# Side-chain changes in a minibinder against a UPF0102 protein

The target was the UPF0102 protein SAMN05661003_10262 from Thermodesulfobacteriota, or possibly one domain of it.

Target sequence: MSHQRLALGRWGEDCAAAYLQRRLFRILARNFRTRCGEIDLIARRGRLLLFVEVKTRSSTDYGLGQEAVTARKQQQIVRVAHQYLQSHDCDGLNPRFDVIVVCLEGGQPRLEHLTDAFGV

The binder was an 89-residue helical miniprotein.

Starting sequence: MDEEKLEQLEKELIELIKKGEIYTIEEVIEKGNKYAEKIKEYGLDPKNKEHHDIIMILMYWISINVIKYGAPELSKLFQRIWKELFGNN

In silico complex, binder last:
């Protein structure tokens, strides 16, 4: 595997982390993994605890929000988040599931933050 | 194109992303310009897949800092270098 693929595989996560940090979130975990799956980013600001799925688009497809996280993927992420909550002291925190979509389009970086994106 | 120069350029660009180092706005501008000039000097062709991937490492790194700082001068840097290296598509 070339160094290029390794660097590009991290790009979307790094963009999302930078975006959240600029908005005063502290990144608590990256690529948090359990036997049930993985969450790309876990972040906190005050009582708000984010579980974030990062999507990277490499094409010129229309609209940053065109691809939804499937119900199966959402359930997987929720199970991993519950495992995080059980293994960490999260009393008093308000969990939320967000999606961040990142691409380079039209000669500029674009980022869309979909808050509370897993339905209700 | 000297294969050693290309490999060294790629390695340096990957180190920008991998170090986790915090760059000031001024450092992003300085290094962005430095590597854009090297890409032009070495004659990397964006239609060549390997060259394109190397160029994109630079553009990804600048984009991370555009998002991090939200500074107009970094957005202008990104757009100018993009135009210089890819032209108006």
């Amino acid at each position: 595997m070339s160094h290029q693929r390794l660097a590009l595989g991290r790009w979307g996560e790094d963009c999302a982390a930078a975006y959240l940090q600029r908005r005063l979130f502290r990144i608590l975990a990256r690529n948090f993994r359990t036997r049930c799956g993985e969450i790309d980013l876990i972040a906190r600001r005050g009582r708000l605890l984010l579980f974030v799925e990062v999507k990277t688009r490499s094409s010129t497809d229309y609209g940053l929000g065109q691809e939804a996280v499937t119900a199966r993927k959402q359930q997987q992420i929720v199970r991993v988040a519950h495992q995080y909550l059980q293994s960490h002291d999260c009393d008093g925190l308000n969990p939320r599931f967000d999606v961040i979509v990142v691409c380079l389009e039209g000669g500029q970086p674009r980022l869309e933050h979909l808050t509370d994106a897993f339905g209700v | 194109m000297d294969e050693e120069k290309l490999e060294q350029l790629e390695k340096e660009l990957i180190e920008l992303i991998k170090k986790g180092e915090i760059y000031t706005i001024e450092e992003v501008i300085e290094k962005g310009n430095k590597y854009a000039e090297k890409i032009k000097e070495y004659g990397l062709d964006p239609k060549n897949k390997e060259h394109h991937d190397i160029i994109m490492i630079l553009m990804y790194w600048i984009s991370i800092n555009v998002i991090k700082y939200g500074a107009p001068e970094l957005s202008k840097l990104f757009q100018r270098i993009w135009k210089e290296l890819f032209g108006n598509n």

The site had two parts. A largely helical stretch of the target, from H3 to R22, mixed nonpolar residues such as L6, A7, L8 and W11 with polar ones such as Q4, R10 and D14. The other part comprised the strand residues L104, Q108, P109 and L111 and the loop residue G107.

All structures here were modelled, and every effect on binding reflects a calculated score for the interface rather than a measurement. Each trial made one change to the template, meaning the best design so far.

## Trial 1: D53→H

D53→H, in binder helix 3, was predicted to be tolerated, without gain. The histidine lay against target Q4, but the starting design could not be placed reliably on the target, so there were no earlier contacts to compare. The start remained the template.

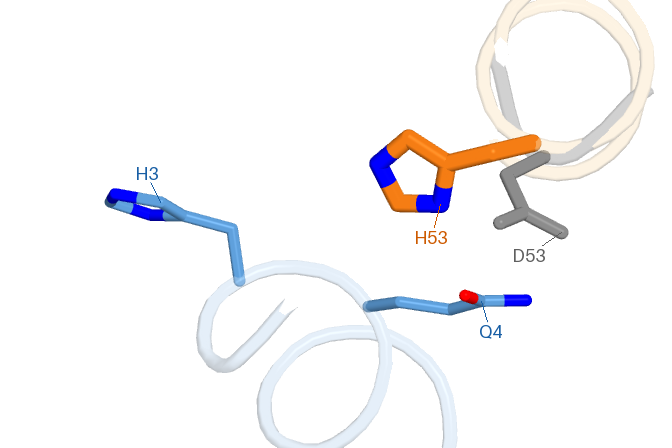
D53→H near target H3 and Q4, with the old side chain gray, the new one orange and target residues blue. These views use one predicted model apiece and draw its polar contacts as dashes; the text counts only contacts that most of the models share.

## Trial 2: S63→L

S63→L, also in helix 3, was inferior by the score and was dropped. It exchanged a small hydroxyl side chain for a larger nonpolar one. Neither version had a trustworthy binding position, so contacts could not explain the loss.

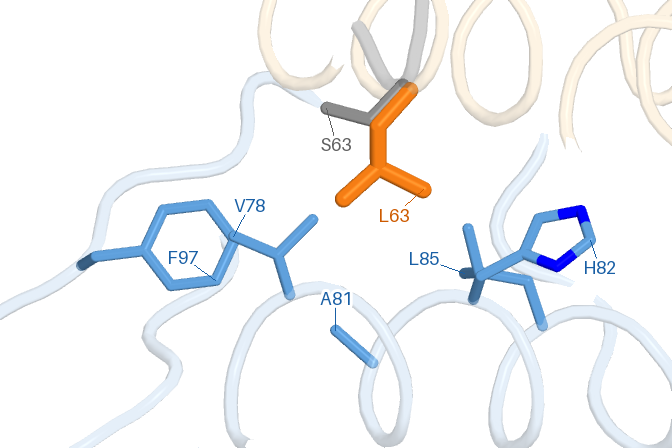
S63→L with target V78, A81, H82, L85 and F97, the old binder laid onto the new pose.

## Trial 3: K18→F

With K18→F in helix 1, the design was predicted to bind far better, and it became the template. The previously uncertain complex now had a defined arrangement, with F18 resting on target L6, A7 and R10.

An aromatic ring can cover leucine, alanine and the hydrocarbon stem of arginine, whereas lysine would bring a positive charge close to R10. Better burial and relief of repulsion were both plausible causes.

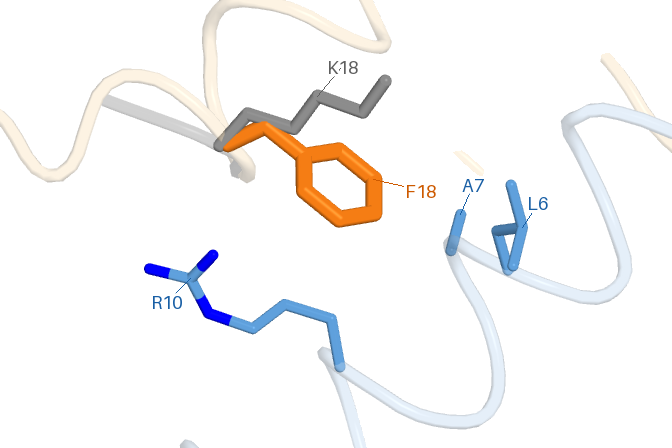
K18→F beside target L6, A7 and R10.

## Trial 4: I14→L

I14→L, in helix 1, was computed to be about neutral and was not kept. Both isomers touched target H3. Elsewhere, binder I67 gained contact with target P109, while binder E10 lost its hydrogen bond to target Q4 and binder M56 lost contact with target L104. These shifts may have offset one another.

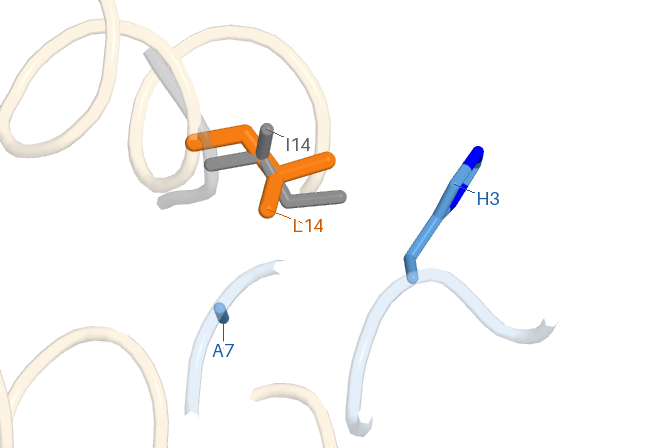
I14→L beside target H3 and A7.

## Trial 5: F78→W

F78→W, in helix 4, was predicted to be severely damaging. Phenylalanine had lain across target L104, G107, Q108 and P109, and tryptophan met the same residues, so the contacts alone did not explain the result. The larger ring may have fitted poorly in the available space. F78 stayed.

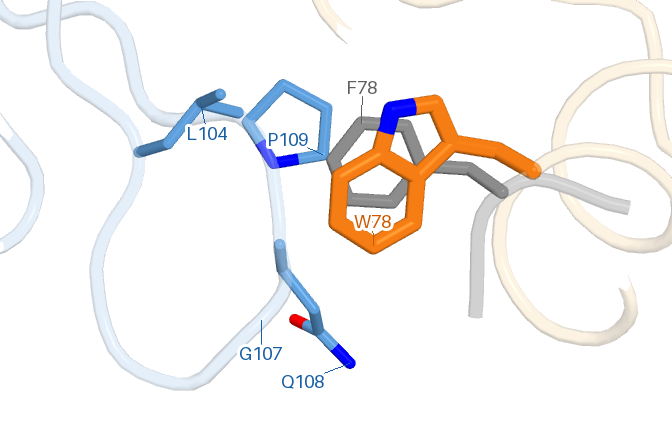
F78→W with target L104, G107, Q108 and P109.

## Trial 6: F78→Y

The change F78→Y was far inferior to the template by the score. Where phenylalanine had covered the target patch around L104 and P109, tyrosine left the binder without a dependable placement. Burying its added hydroxyl could have been costly. Taken with tryptophan, this suggested a position with little allowance for extra size or polarity, and phenylalanine was again retained.

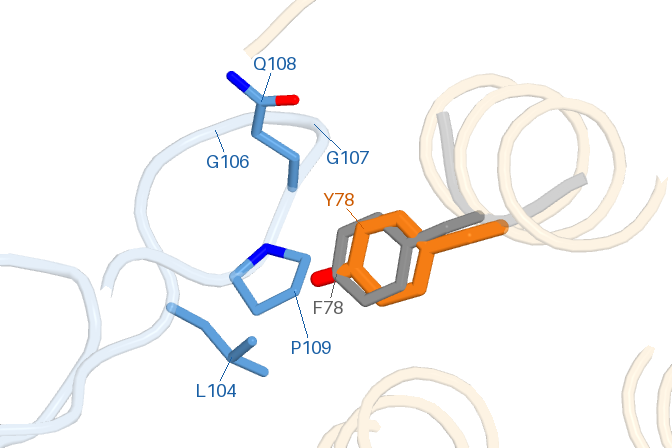
F78→Y with target L104, G106, G107, Q108 and P109.

## Trial 7: D53→E

D53→E left predicted binding essentially unchanged, and the template stood. Glutamate kept the negative charge, added a methylene group and leaned on target Q4 as aspartate had. Since histidine had also been neutral, on the starting design, this position seemed undemanding.

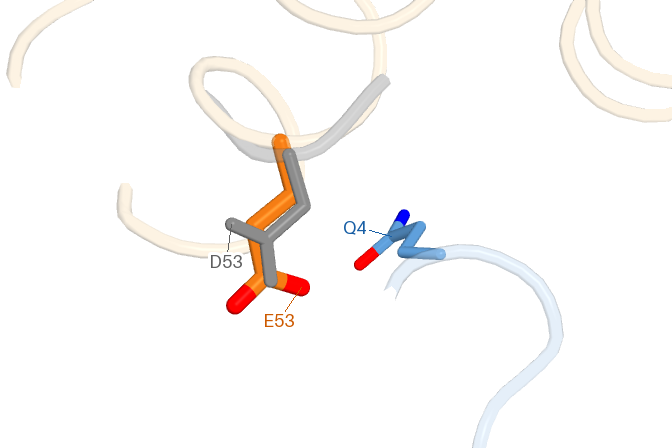
D53→E next to target Q4.

## Trial 8: W82→N

W82→N, in helix 4, was computed to be unfavorable and was discarded. Tryptophan had rested on target G107, which asparagine only grazed. Glycine leaves its backbone accessible to a broad, flat ring, and a short amide probably could not supply the same cover.

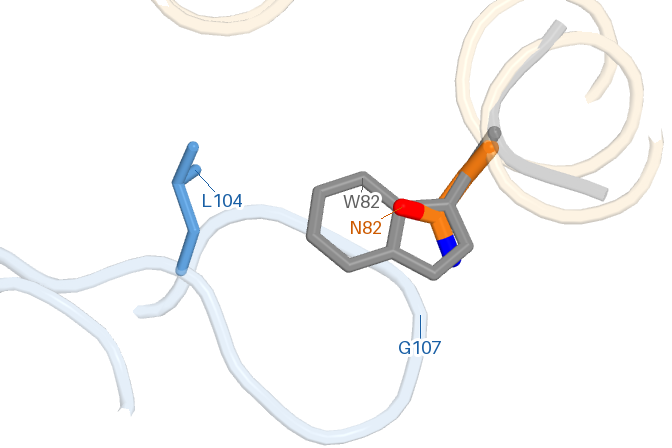
W82→N near target L104 and G107.

## Trial 9: I64→T

The variant carrying I64→T in helix 3 was predicted to bind worse. Isoleucine had contacted target W11 and D14, but threonine reached only D14. Both side chains branch at the β-carbon, yet threonine is smaller and more polar, so lost nonpolar packing on W11 was the likely cost. I64 was kept.

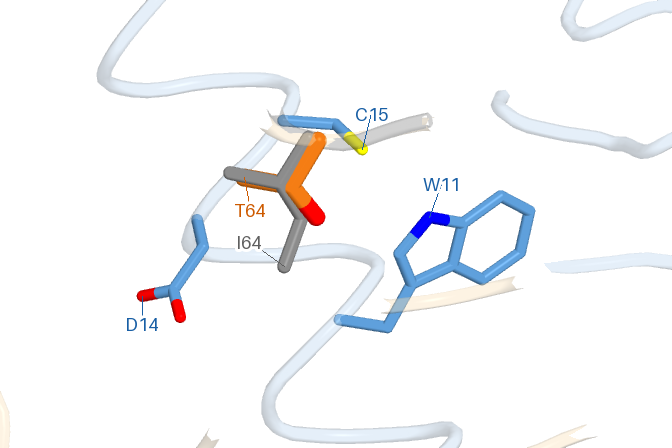
I64→T with target W11, D14 and C15.

## Trial 10: I57→Y

I57→Y, in helix 3, was predicted to be advantageous and joined F18 in the template. Isoleucine had touched only target Q4. Tyrosine spread over H3, Q4 and A7 and formed a hydrogen bond to the Q4 backbone, so its longer reach and polar tip apparently suited the start of the target helix.

Elsewhere, the backbone of binder F18 gained a hydrogen bond to target R10, and binder E10 lost its bond to target Q4. The benefit may therefore not have been purely local.

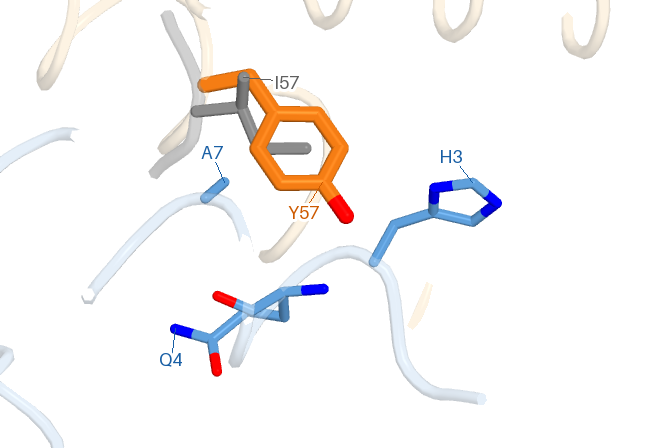
I57→Y beside target H3, Q4 and A7.

## Trial 11: I14→L

I14→L, now made on the template containing Y57, was superior by the score and was carried forward. Leucine contacted target H3 just as isoleucine had, so no new partner accounted for the gain.

The same change had been neutral in trial 4, and the two templates differed only at binder position 57. Because Y57 had also reached H3, it may have altered which shape fitted best there. An outcome on one template need not hold on another.

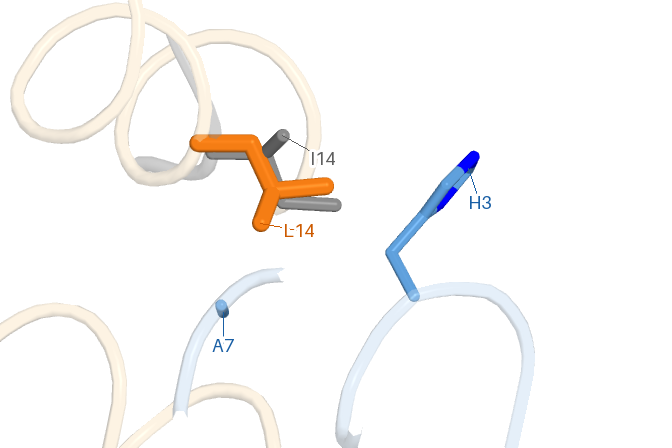
I14→L with target H3 and A7.

## Trial 12: Y69→F

Y69→F, in helix 3, was predicted to be tolerated but offered no advantage, and it was not adopted. Both residues formed a hydrogen bond to target R22 through their own backbone. That bond did not involve the ring hydroxyl, which probably explained why removing it mattered little.

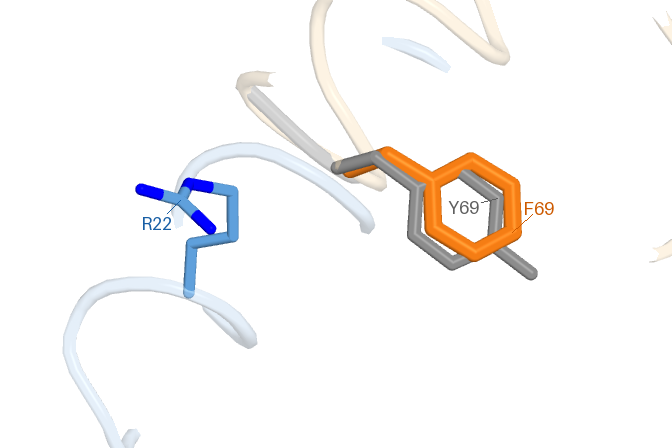
Y69→F near target R22.

## Trial 13: Y57→H

The change Y57→H was computed to be unfavorable. In this template, tyrosine lay against target Q4 and A7 and bonded to the Q4 backbone. Histidine still made a hydrogen bond to Q4 but lost the packing. A polar link alone thus seemed insufficient, and Y57 remained, the only residue tried here that reached A7.

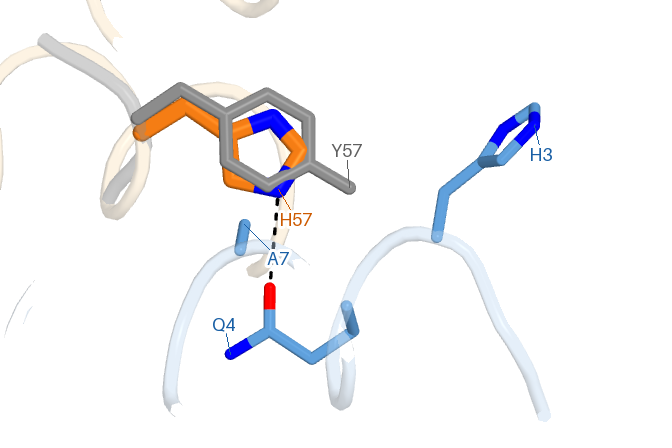
Y57→H beside target H3, Q4 and A7.

## Trial 14: Y60→Q

Y60→Q, in helix 3, was level with the template by the score and did not replace it. Tyrosine had contacted target L8, W11 and L104. Glutamine retained only W11, while its backbone gained a hydrogen bond to that residue. The new bond may have compensated for the smaller nonpolar surface, or the ring may have contributed less than its contacts implied.

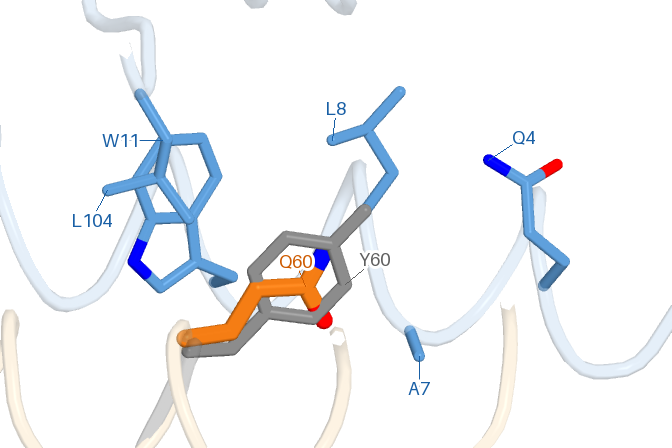
Y60→Q with target Q4, A7, L8, W11 and L104.

## Trial 15: S63→K

With S63→K, the design was predicted to bind far worse, and serine stayed. S63 had hydrogen-bonded to target W11 and nestled against P109, between the two parts of the site. The lysine variant could not be positioned with confidence. Nonpolar leucine had also been unfavorable here, on the starting design, so limited room was a likelier shared explanation than charge.

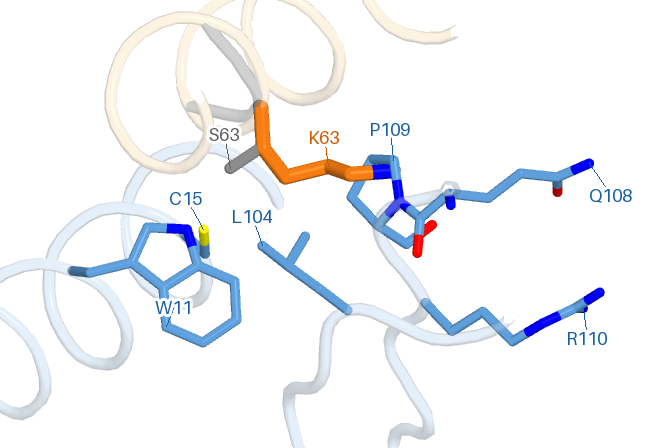
S63→K laid onto the earlier design's pose, with target W11, C15, L104, Q108, P109 and R110.

## Trial 16: K19→T

K19→T, in helix 1, made no appreciable difference to predicted binding and was left out. Lysine and threonine each only brushed target R10. Unlike its neighbor F18, this residue apparently lay too far toward the edge of the interface to matter much.

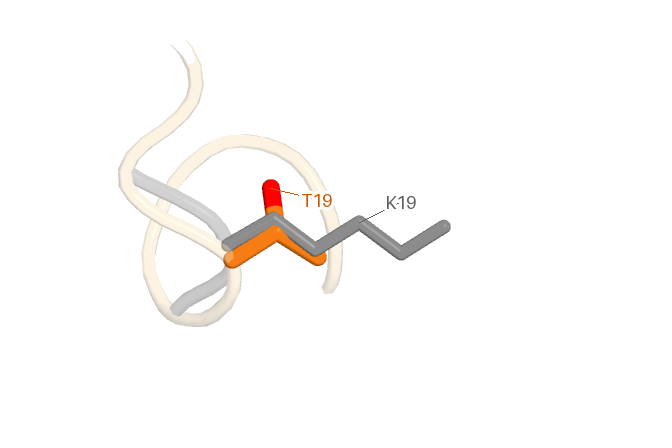
K19→T, with no target residue close enough to be drawn.

## The final design: K18→F/I57→Y/I14→L

The best design of the series carried K18→F/I57→Y/I14→L. It was predicted to bind far better than the start, with a confidently modelled interface.

Final sequence: MDEEKLEQLEKELLELIFKGEIYTIEEVIEKGNKYAEKIKEYGLDPKNKEHHDIIMYLMYWISINVIKYGAPELSKLFQRIWKELFGNN

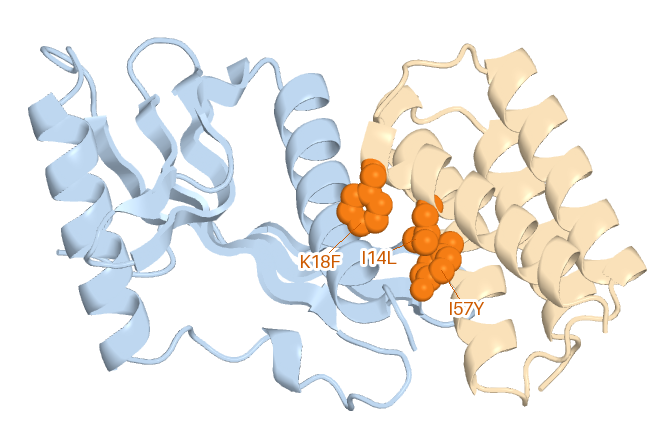
The whole final complex, with the target pale blue, the binder pale orange and the side chains from K18→F/I57→Y/I14→L as orange spheres.

## What this target wants from a binder

Along the target helix, the predictions favored aromatic and nonpolar cover: binder F18 over target L6, A7 and R10, and binder Y57 over target Q4 and A7, with a hydrogen bond to the Q4 backbone. Binder I64 was preferred to threonine against target W11. Leucine at binder position 14, beside target H3, helped only once Y57 was present.

Toward the target's strands and loop, they favored closely matched sizes: phenylalanine at binder position 78, a broad tryptophan at 82 over target G107, and a small serine at 63 between target W11 and P109. Binder I17, M56, V66 and I67 added nonpolar contacts but were never varied. Positions 19, 53, 60 and 69 accepted the substitutions tried.

The predictions argued against lysine at binder position 18, bulkier side chains at 63, larger or more polar rings at 78, and smaller polar replacements that gave up packing at 57, 64 or 82.